The target is a toxin YdaT domain-containing protein from Enterobacter, or possibly one domain of it: MKINLTLLRSALHEWSRGITQFTATQRITKAYFELGLTTPSELHQIEFLDGTVDHDAWRNNNQNIFHRWRKCQTAIQREKFEALSPAILHAMDPEIRAMVTAGNSIEFLTSRLLKEHADVVNAALLNAPLPDFERECDELDKALTDIRMAYRAKQQRHDH

The starting design is an 87-residue minibinder: MSIKEQLAEKLKEAIEMAKGVKTEGEKAELVKVAEEALALLQKYSTPKELIDELDNAIYVLAKNPLKKEDAEDIIEASNDILKFLSR

The predicted pose of the binder on its target:
């Protein structure tokens, strides 16, 4: 079954915010090798034999996952992100994986929108520093864009 | 000139250098200009994600032999920041 890349991108964003890109990159890289993935989304081994992290390799993998392939702006980026999706799903928390695998993008994206709306309201009510308030506003804008795009795609399918 | 204006000019400089970079010497100059932009970016009220994007792009470019995609990452990170500055 093909994975909804818009949903996967949104889920990856939210998941990585909660655990950091450092941890997310480690877990995705581990899953990549455990699943025996090879191409077109090549990742470097980032753990030494003693379990410590090779920071240069980590930086290269992080750059590819989060700052190239996740963007999905070119056909190559989409191809590589889609090829990495089994490792991303394997690395994710089970409840997020289940929502993405089920293809329930409206449910996931609506839940995210409600969360980001609450974050903006709380930042305002608690007099958060301006950069923190602007950051939450940016996340709300992203959430709205994602659900708008998902809704448009759903309408296109119905108009067959 | 304001920090916002200095940042925007430095990012535009980095973009033009990245489009033309062909040698390790030119890469070293690009890295220097991009690092100057990063320093200005950290003084400006900027989302952490944009800072991290530029920081990672510079690190990967500096640590590896010159590759076209690594220079293109500088262009993309710089454009993302310029878009933020224009809102």
């Amino acid at each position: 079954m093909k994975i909804n890349l818009t949903l996967l991108r949104s889920a990856l964003h939210e998941w990585s915010r909660g655990i950091t890109q450092f941890t997310a990159t480690q877990r995705i890289t581990k899953a990549y090798f455990e699943l025996g993935l090879t191409t077109p989304s090549e990742l470097h081994q980032i753990e030494f034999l003693d379990g410590t992290v090779d920071h240069d390799a980590w930086r290269n993998n992080n750059q590819n996952i989060f700052h190239r392939w996740r963007k999905c702006q070119t056909a190559i980026q989409r191809e590589k992100f889609e090829a990495l999706s089994p490792a991303i799903l394997h690395a994710m928390d089970p409840e997020i994986r289940a929502m993405v695998t089920a293809g329930n993008s409206i449910e996931f994206l609506t839940s995210r929108l409600l969360k980001e709306h609450a974050d903006v309201v709380n930042a305002a009510l608690l007099n958060a520093p301006l950069p923190d308030f602007e950051r939450e506003c940016d996340e709300l804008d992203k959430a709205l864009t994602d659900i708008r795009m998902a809704y448009r795609a759903k309408q296109q399918r119905h108009d067959h | 000139m304001s920090i916002k204006e200095q940042l925007a000019e430095k990012l535009k400089e980095a973009i033009e250098m990245a489009k033309g970079v062909k040698t390790e010497g030119e890469k070293a100059e690009l890295v220097k200009v991009a690092e100057e932009a990063l320093a200005l970016l950290q003084k400006y009220s900027t989302p952490k994600e944009l800072i991290d994007e530029l920081d990672n792009a510079i690190y990967v470019l500096a640590k590896n032999p010159l590759k076209k995609e690594d220079a293109e990452d500088i262009i993309e990170a710089s454009n993302d920041i310029l878009k933020f500055l224009s809102r």

The site lies on target helices. One part is rich in positive charge, with Arg59, Arg68 and Lys71 set among Asp56, Asn60, Gln63 and His67. Another is more acidic and includes Pro131, Glu134, Arg135, Asp138, Glu139 and Lys142. The binder faces the site mainly with its third and fourth helices.

All structures and binding effects here are computed, and would need experiments to confirm them. Each mutant is made from the best design so far, called the reference, and compared with it.

## Mutant 1

Problem: Binder Glu69, in helix 4, lies against target Arg68 and forms a salt bridge with it. What does Glu69Asp do?

Solution: The modelled interaction gets weaker, and the starting design remains the reference. No reliable bound arrangement is predicted. Aspartate keeps the charge but is one carbon shorter, so reach probably matters here.

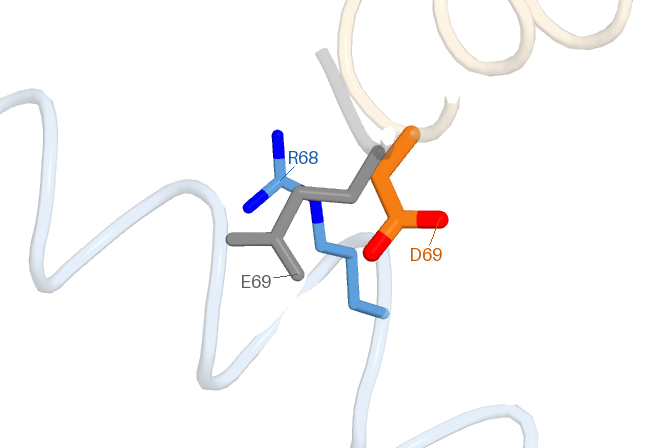
Glu69Asp beside target Arg68, with the old side chain in gray, the new one in orange and the target in blue. The close-ups each come from a single predicted structure, whose polar contacts are dashed; a bond that most other predictions lack is treated as absent in the text.

## Mutant 2

Problem: In the binder's loops, Ser45 grazes target Pro131, and Arg87 forms salt bridges with target Glu134 and Asp138. What follows from Ser45Trp/Arg87Asn?

Solution: The modelled interaction is about unchanged, and neither mutation is kept. Trp45 rests on target Pro131, Asn87 has no lasting contact, and binder Asn56 gains a hydrogen bond to the backbone of target Arg59. The gains may offset the lost salt bridges, or both mutations may matter little.

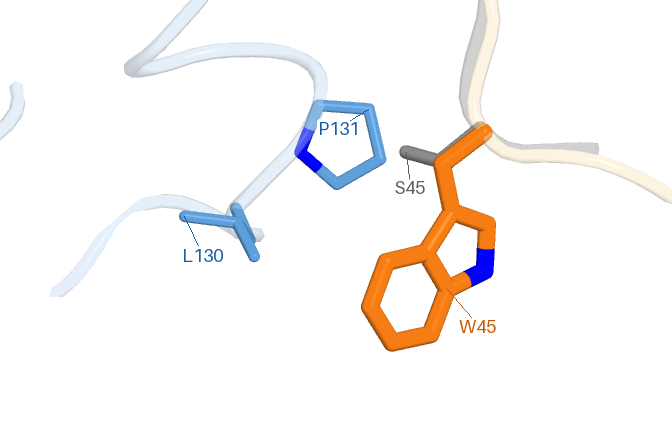
Ser45Trp with target Leu130 and Pro131.

## Mutant 3

Problem: Binder Arg87 pairs with target Glu134 and Asp138. How does Arg87Tyr fare on its own?

Solution: It weakens the modelled interaction and is dropped. The binder's placement becomes uncertain. Losing the positive charge may hurt when nothing compensates, or the ring may fit less easily than the smaller asparagine of mutant 2.

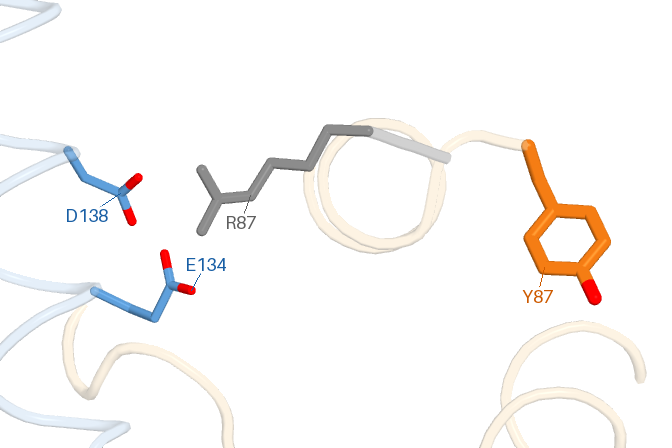
Arg87Tyr overlaid on the reference pose, near target Glu134 and Asp138.

## Mutant 4

Problem: Binder Asp73, in helix 4, makes a hydrogen bond to target Gln63 and a salt bridge to Arg68. What happens with Asp73Trp?

Solution: The modelled interaction gets weaker, so Asp73 stays. The new contacts cannot be assigned with confidence. A bulky, neutral indole cannot form the salt bridge and probably suits this polar spot poorly.

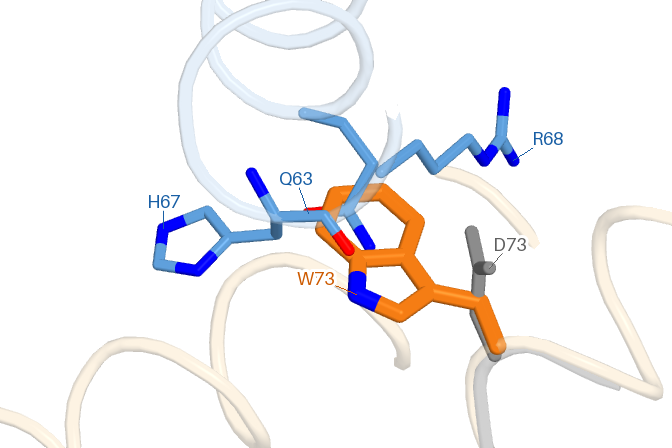
Asp73Trp overlaid on the reference pose, with target Gln63, His67 and Arg68.

## Mutant 5

Problem: Binder Glu76, in helix 4, lies along target Lys71 and pairs with its charge. What is the effect of Glu76Val?

Solution: The modelled interaction gets stronger, and this mutant becomes the reference. Val76 still touches Lys71, without the salt bridge. Elsewhere, binder Asn56 gains a hydrogen bond to the backbone of target Arg59, and binder Lys63 a salt bridge to target Asp56. Valine may suit the hydrocarbon stem of Lys71, whose charge already has partners in binder Glu53 and Asp80.

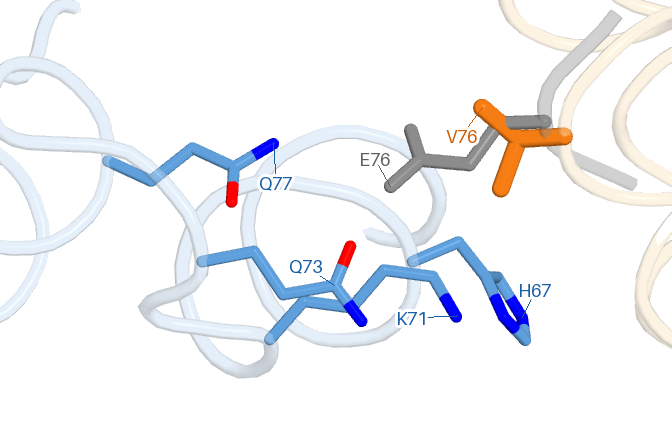
Glu76Val with target His67, Lys71, Gln73 and Gln77.

## Mutant 6

Problem: Binder Glu53, in helix 3, rests against target His67 and forms a salt bridge with Lys71. What does Glu53Ser change?

Solution: The modelled interaction becomes far weaker, and the reference stands. The prediction finds no dependable way to dock the binder. Serine is short and neutral, so it probably gives up both contacts.

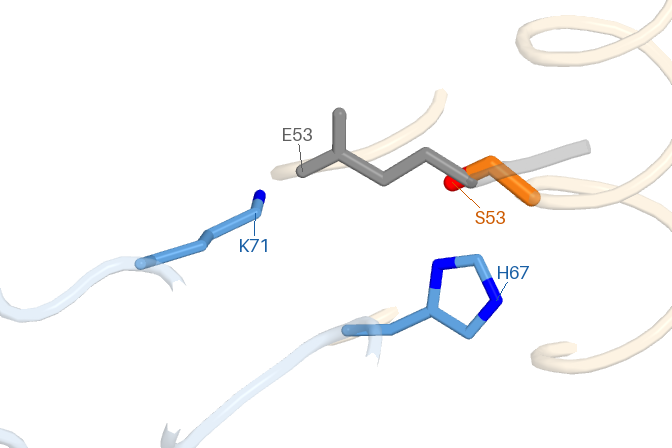
Glu53Ser with target His67 and Lys71.

## Mutant 7

Problem: Binder Asp80, one helical turn from Val76, also forms a salt bridge with target Lys71. How does Asp80Tyr compare?

Solution: Its modelled interaction is much weaker, and it is discarded. The complex is too uncertain to show contacts. With Glu76 already gone, Lys71 may depend on its remaining acidic partners, though the bulk of tyrosine could also be responsible.

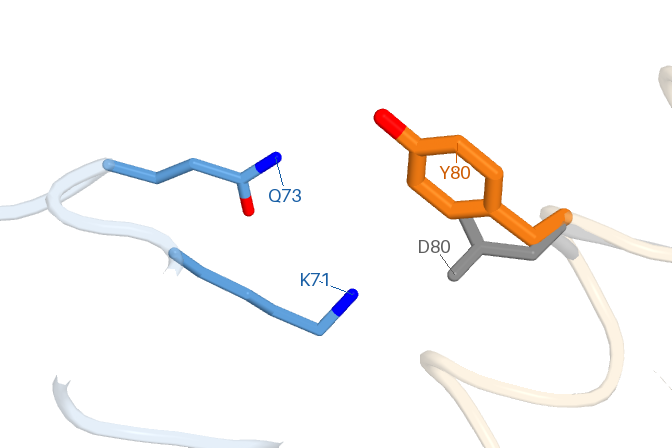
Asp80Tyr overlaid on the reference pose, with target Lys71 and Gln73.

## Mutant 8

Problem: Binder Asn56, in helix 3, hydrogen-bonds to target Gln63 and to both the side chain and backbone of Arg59. What comes of Asn56Gln?

Solution: The modelled interaction weakens sharply, so Asn56 is retained. No trustworthy pose emerges. Glutamine offers the same amide, but its extra carbon probably carries that group out of position for these closely spaced bonds.

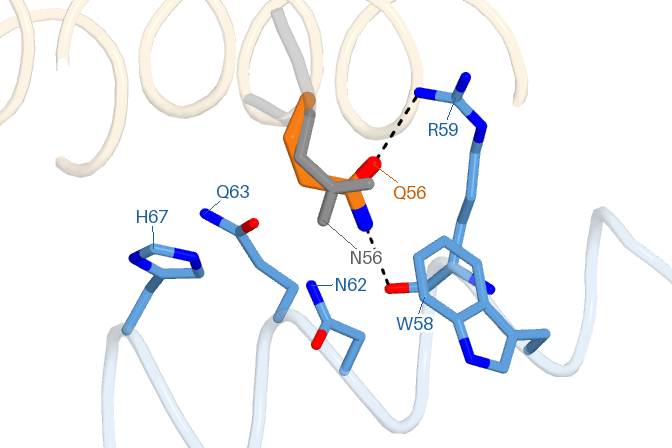
Asn56Gln among target Trp58, Arg59, Asn62, Gln63 and His67.

## Mutant 9

Problem: Binder Lys63, at the end of helix 3, forms a salt bridge with target Asp56. What does Lys63Leu do?

Solution: The modelled interaction grows stronger, and Leu63 joins Val76 in the reference. Leucine sits against Asp56 with no charge pairing. Exposed salt bridges often contribute little, and a less flexible, helix-favoring side chain may cover this spot at lower cost.

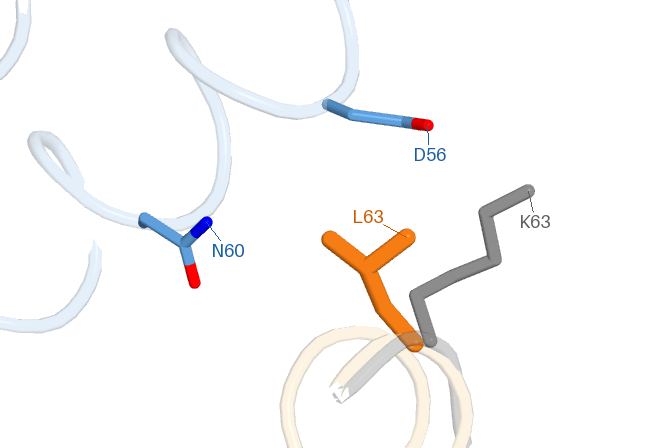
Lys63Leu with target Asp56 and Asn60.

## Mutant 10

Problem: Binder Leu63 now leans on target Asp56. What is the result of Leu63Asn?

Solution: A far weaker modelled interaction results, and leucine stays. The binder has no well-defined position on the target. Asparagine could offer a hydrogen bond, but it lacks the nonpolar surface and helix preference that leucine and lysine share, which may count for more.

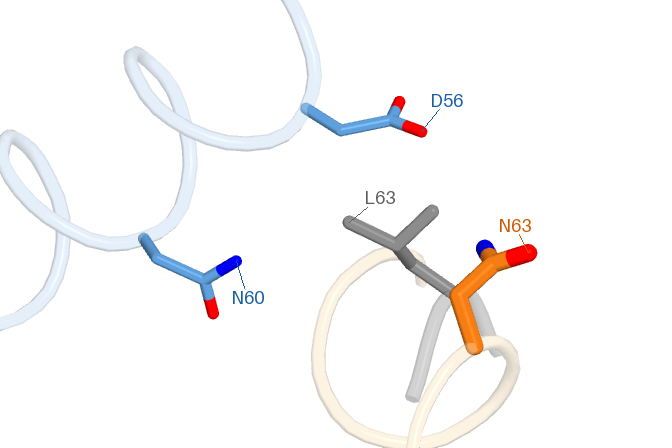
Leu63Asn with target Asp56 and Asn60.

## Mutant 11

Problem: Binder Glu53 touches target His67 and pairs with Lys71, while binder Glu69 pairs with target Arg68. How does Glu53Asp/Glu69Thr fare?

Solution: The modelled interaction gets much weaker, and both mutations are dropped. No contacts can be read reliably. Shortening one acid and removing the other may disrupt both salt bridges, but their shares of the loss cannot be separated.

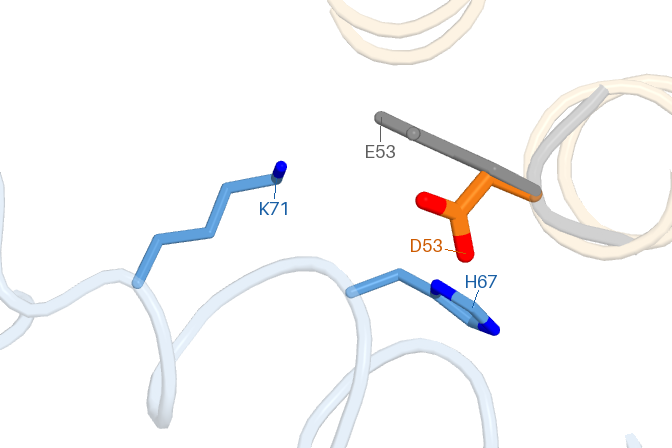
Glu53Asp overlaid on the reference pose, with target His67 and Lys71.

## Mutant 12

Problem: Binder Glu53 contacts target His67 and Lys71, and binder Asn64, in a loop, hydrogen-bonds to target Asn60. What happens with Glu53Arg/Asn64Ser?

Solution: The pair greatly weakens the modelled interaction and is not kept. How the proteins meet is left unresolved. Arginine would put a positive charge beside Lys71, and serine may fall short of Asn60; either could contribute.

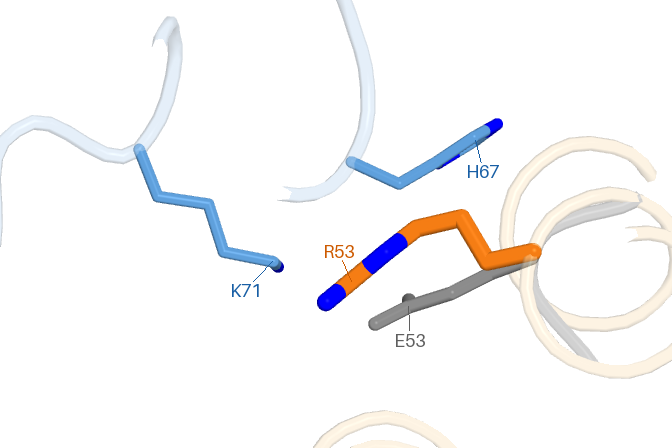
Glu53Arg overlaid on the reference pose, with target His67 and Lys71.

## Mutant 13

Problem: Binder Asp55, in helix 3, forms a salt bridge with target Arg59, while binder Asp73 engages target Gln63 and Arg68. What follows from Asp55Trp/Asp73Tyr?

Solution: The modelled interaction is far weaker, leaving the reference as it is. No convincing complex is predicted. Aromatic rings can stack on arginine, but here they seem unable to stand in for the two acids together.

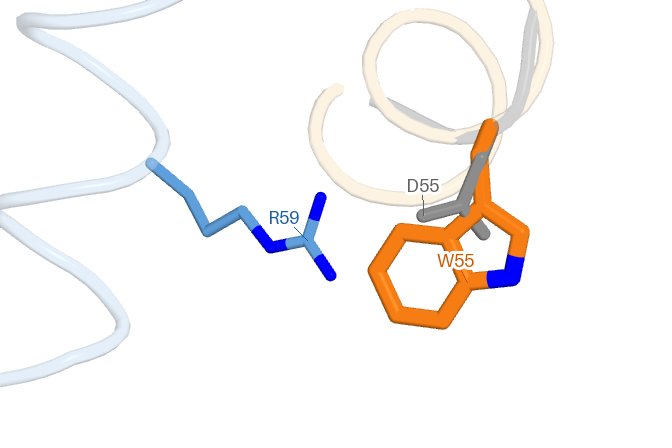
Asp55Trp overlaid on the reference pose, beside target Arg59.

## Mutant 14

Problem: Binder Leu63 lies against target Asp56. What is the effect of Leu63Asp?

Solution: The modelled interaction gets much weaker, and Leu63 is kept. The bound geometry is uncertain. Like asparagine, aspartate is short and polar, and it probably adds repulsion from Asp56.

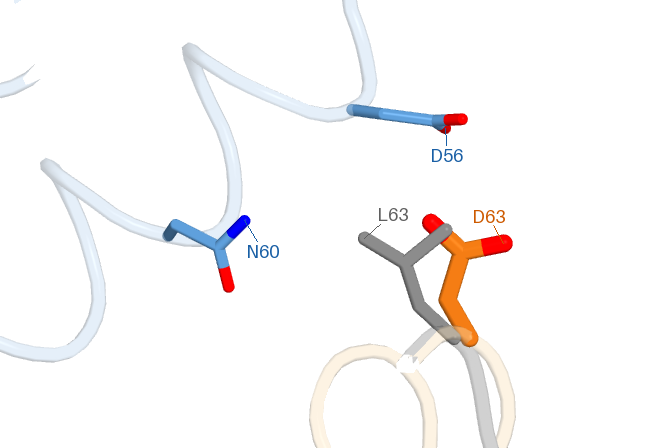
Leu63Asp overlaid on the reference pose, with target Asp56 and Asn60.

## Mutant 15

Problem: Binder Val60, in helix 3, nestles against target Arg59 and Gln63, and binder Asp70, in helix 4, pairs with target Arg68. What does Val60Leu/Asp70Glu do?

Solution: It makes the modelled interaction far weaker and is set aside. The binder cannot be placed with confidence. Each mutation preserves the chemistry but adds a carbon, suggesting that at least one of these positions has little room to spare.

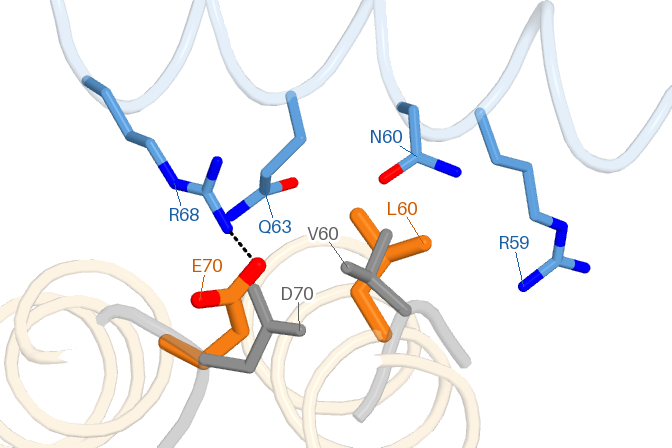
Val60Leu/Asp70Glu with target Arg59, Asn60, Gln63 and Arg68.

## Mutant 16

Problem: In the binder loop before helix 3, Thr46 has no consistent target contact and Pro47 only brushes target Asp138. How does Thr46Ser/Pro47Tyr compare?

Solution: The modelled interaction gets stronger, and both mutations enter the reference. Ser46 hydrogen-bonds to target Arg135. Tyr47 lies against target Arg135 and Asp138 and hydrogen-bonds to Asp138, Glu139 and Lys142. Binder Tyr44 now touches target Pro131, binder Phe84 meets target Pro131 and Glu134, and binder Glu49 no longer sits near the like charge of target Glu139. The pair probably helps by extending the interface over the acidic patch, though neither mutation is tested alone.

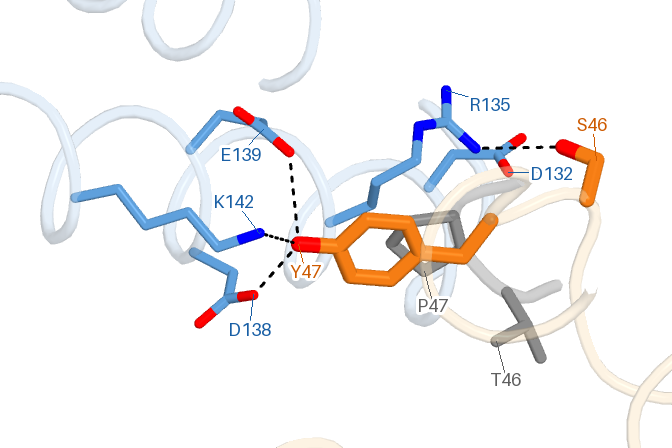
Thr46Ser/Pro47Tyr with target Asp132, Arg135, Asp138, Glu139 and Lys142, the old binder overlaid on the new pose.

## Mutant 17

Problem: Binder Asp73 still hydrogen-bonds to target Gln63 and pairs with Arg68. What does Asp73Tyr do by itself?

Solution: The modelled interaction becomes far weaker, and the reference is unchanged. The prediction settles on no reliable pose. As with tryptophan here, lost charge and added bulk are the likely causes.

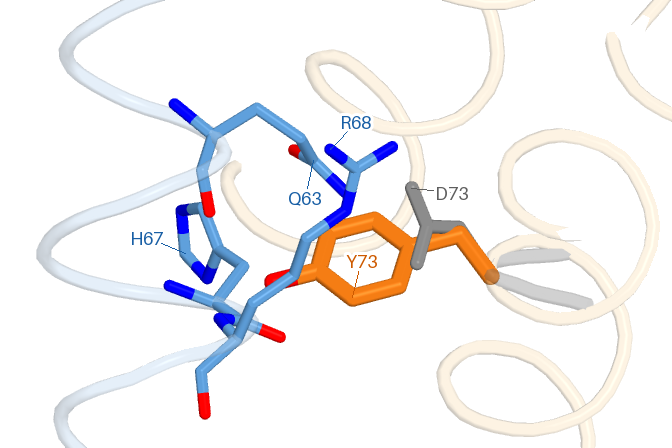
Asp73Tyr overlaid on the reference pose, with target Gln63, His67 and Arg68.

## What this target wants

The best design is mutant 16, which carries Thr46Ser/Pro47Tyr/Lys63Leu/Glu76Val: MSIKEQLAEKLKEAIEMAKGVKTEGEKAELVKVAEEALALLQKYSSYKELIDELDNAIYVLALNPLKKEDAEDIIVASNDILKFLSR

Its modelled interaction is far stronger than that of the starting design, and its interface is predicted with confidence.

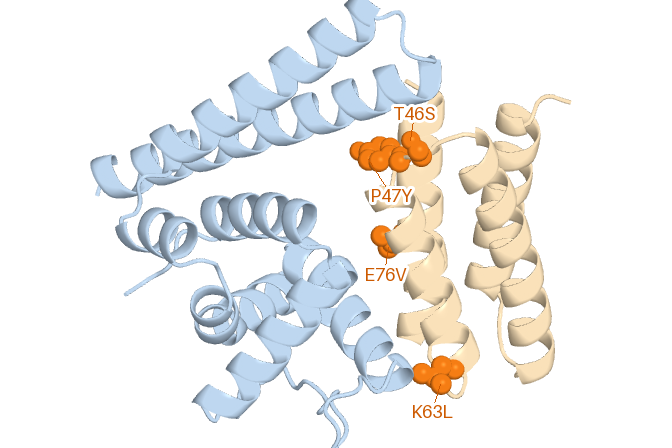
The whole final complex, with the target in pale blue, the binder in pale orange and the side chains that differ from the start as orange spheres.

The predictions favor acidic binder residues facing the target's positive charges: Glu53 and Asp80 at Lys71, Asp55 at Arg59, and Glu69, Asp70 and Asp73 at Arg68. Among them, binder Asn56 supplies a short amide for hydrogen bonds and Val60 a compact nonpolar contact. Asp55, Val60 and Asp70 are changed only in double mutants, so their individual importance is less certain.

Not every salt bridge is needed, since the models prefer leucine at binder position 63 and valine at 76. They also favor the small hydroxyl side chain of Ser46 together with the aromatic one of Tyr47, against the target helix running from Arg135 to Lys142.

The changes to avoid in the binder, by these predictions, are aromatic replacements for Asp73, Asp80 or Arg87, short polar residues at 63, and loss of glutamate at 53. Length deserves as much care as charge, because shortening Glu69 or lengthening Asn56 by a single carbon weakens the modelled interaction.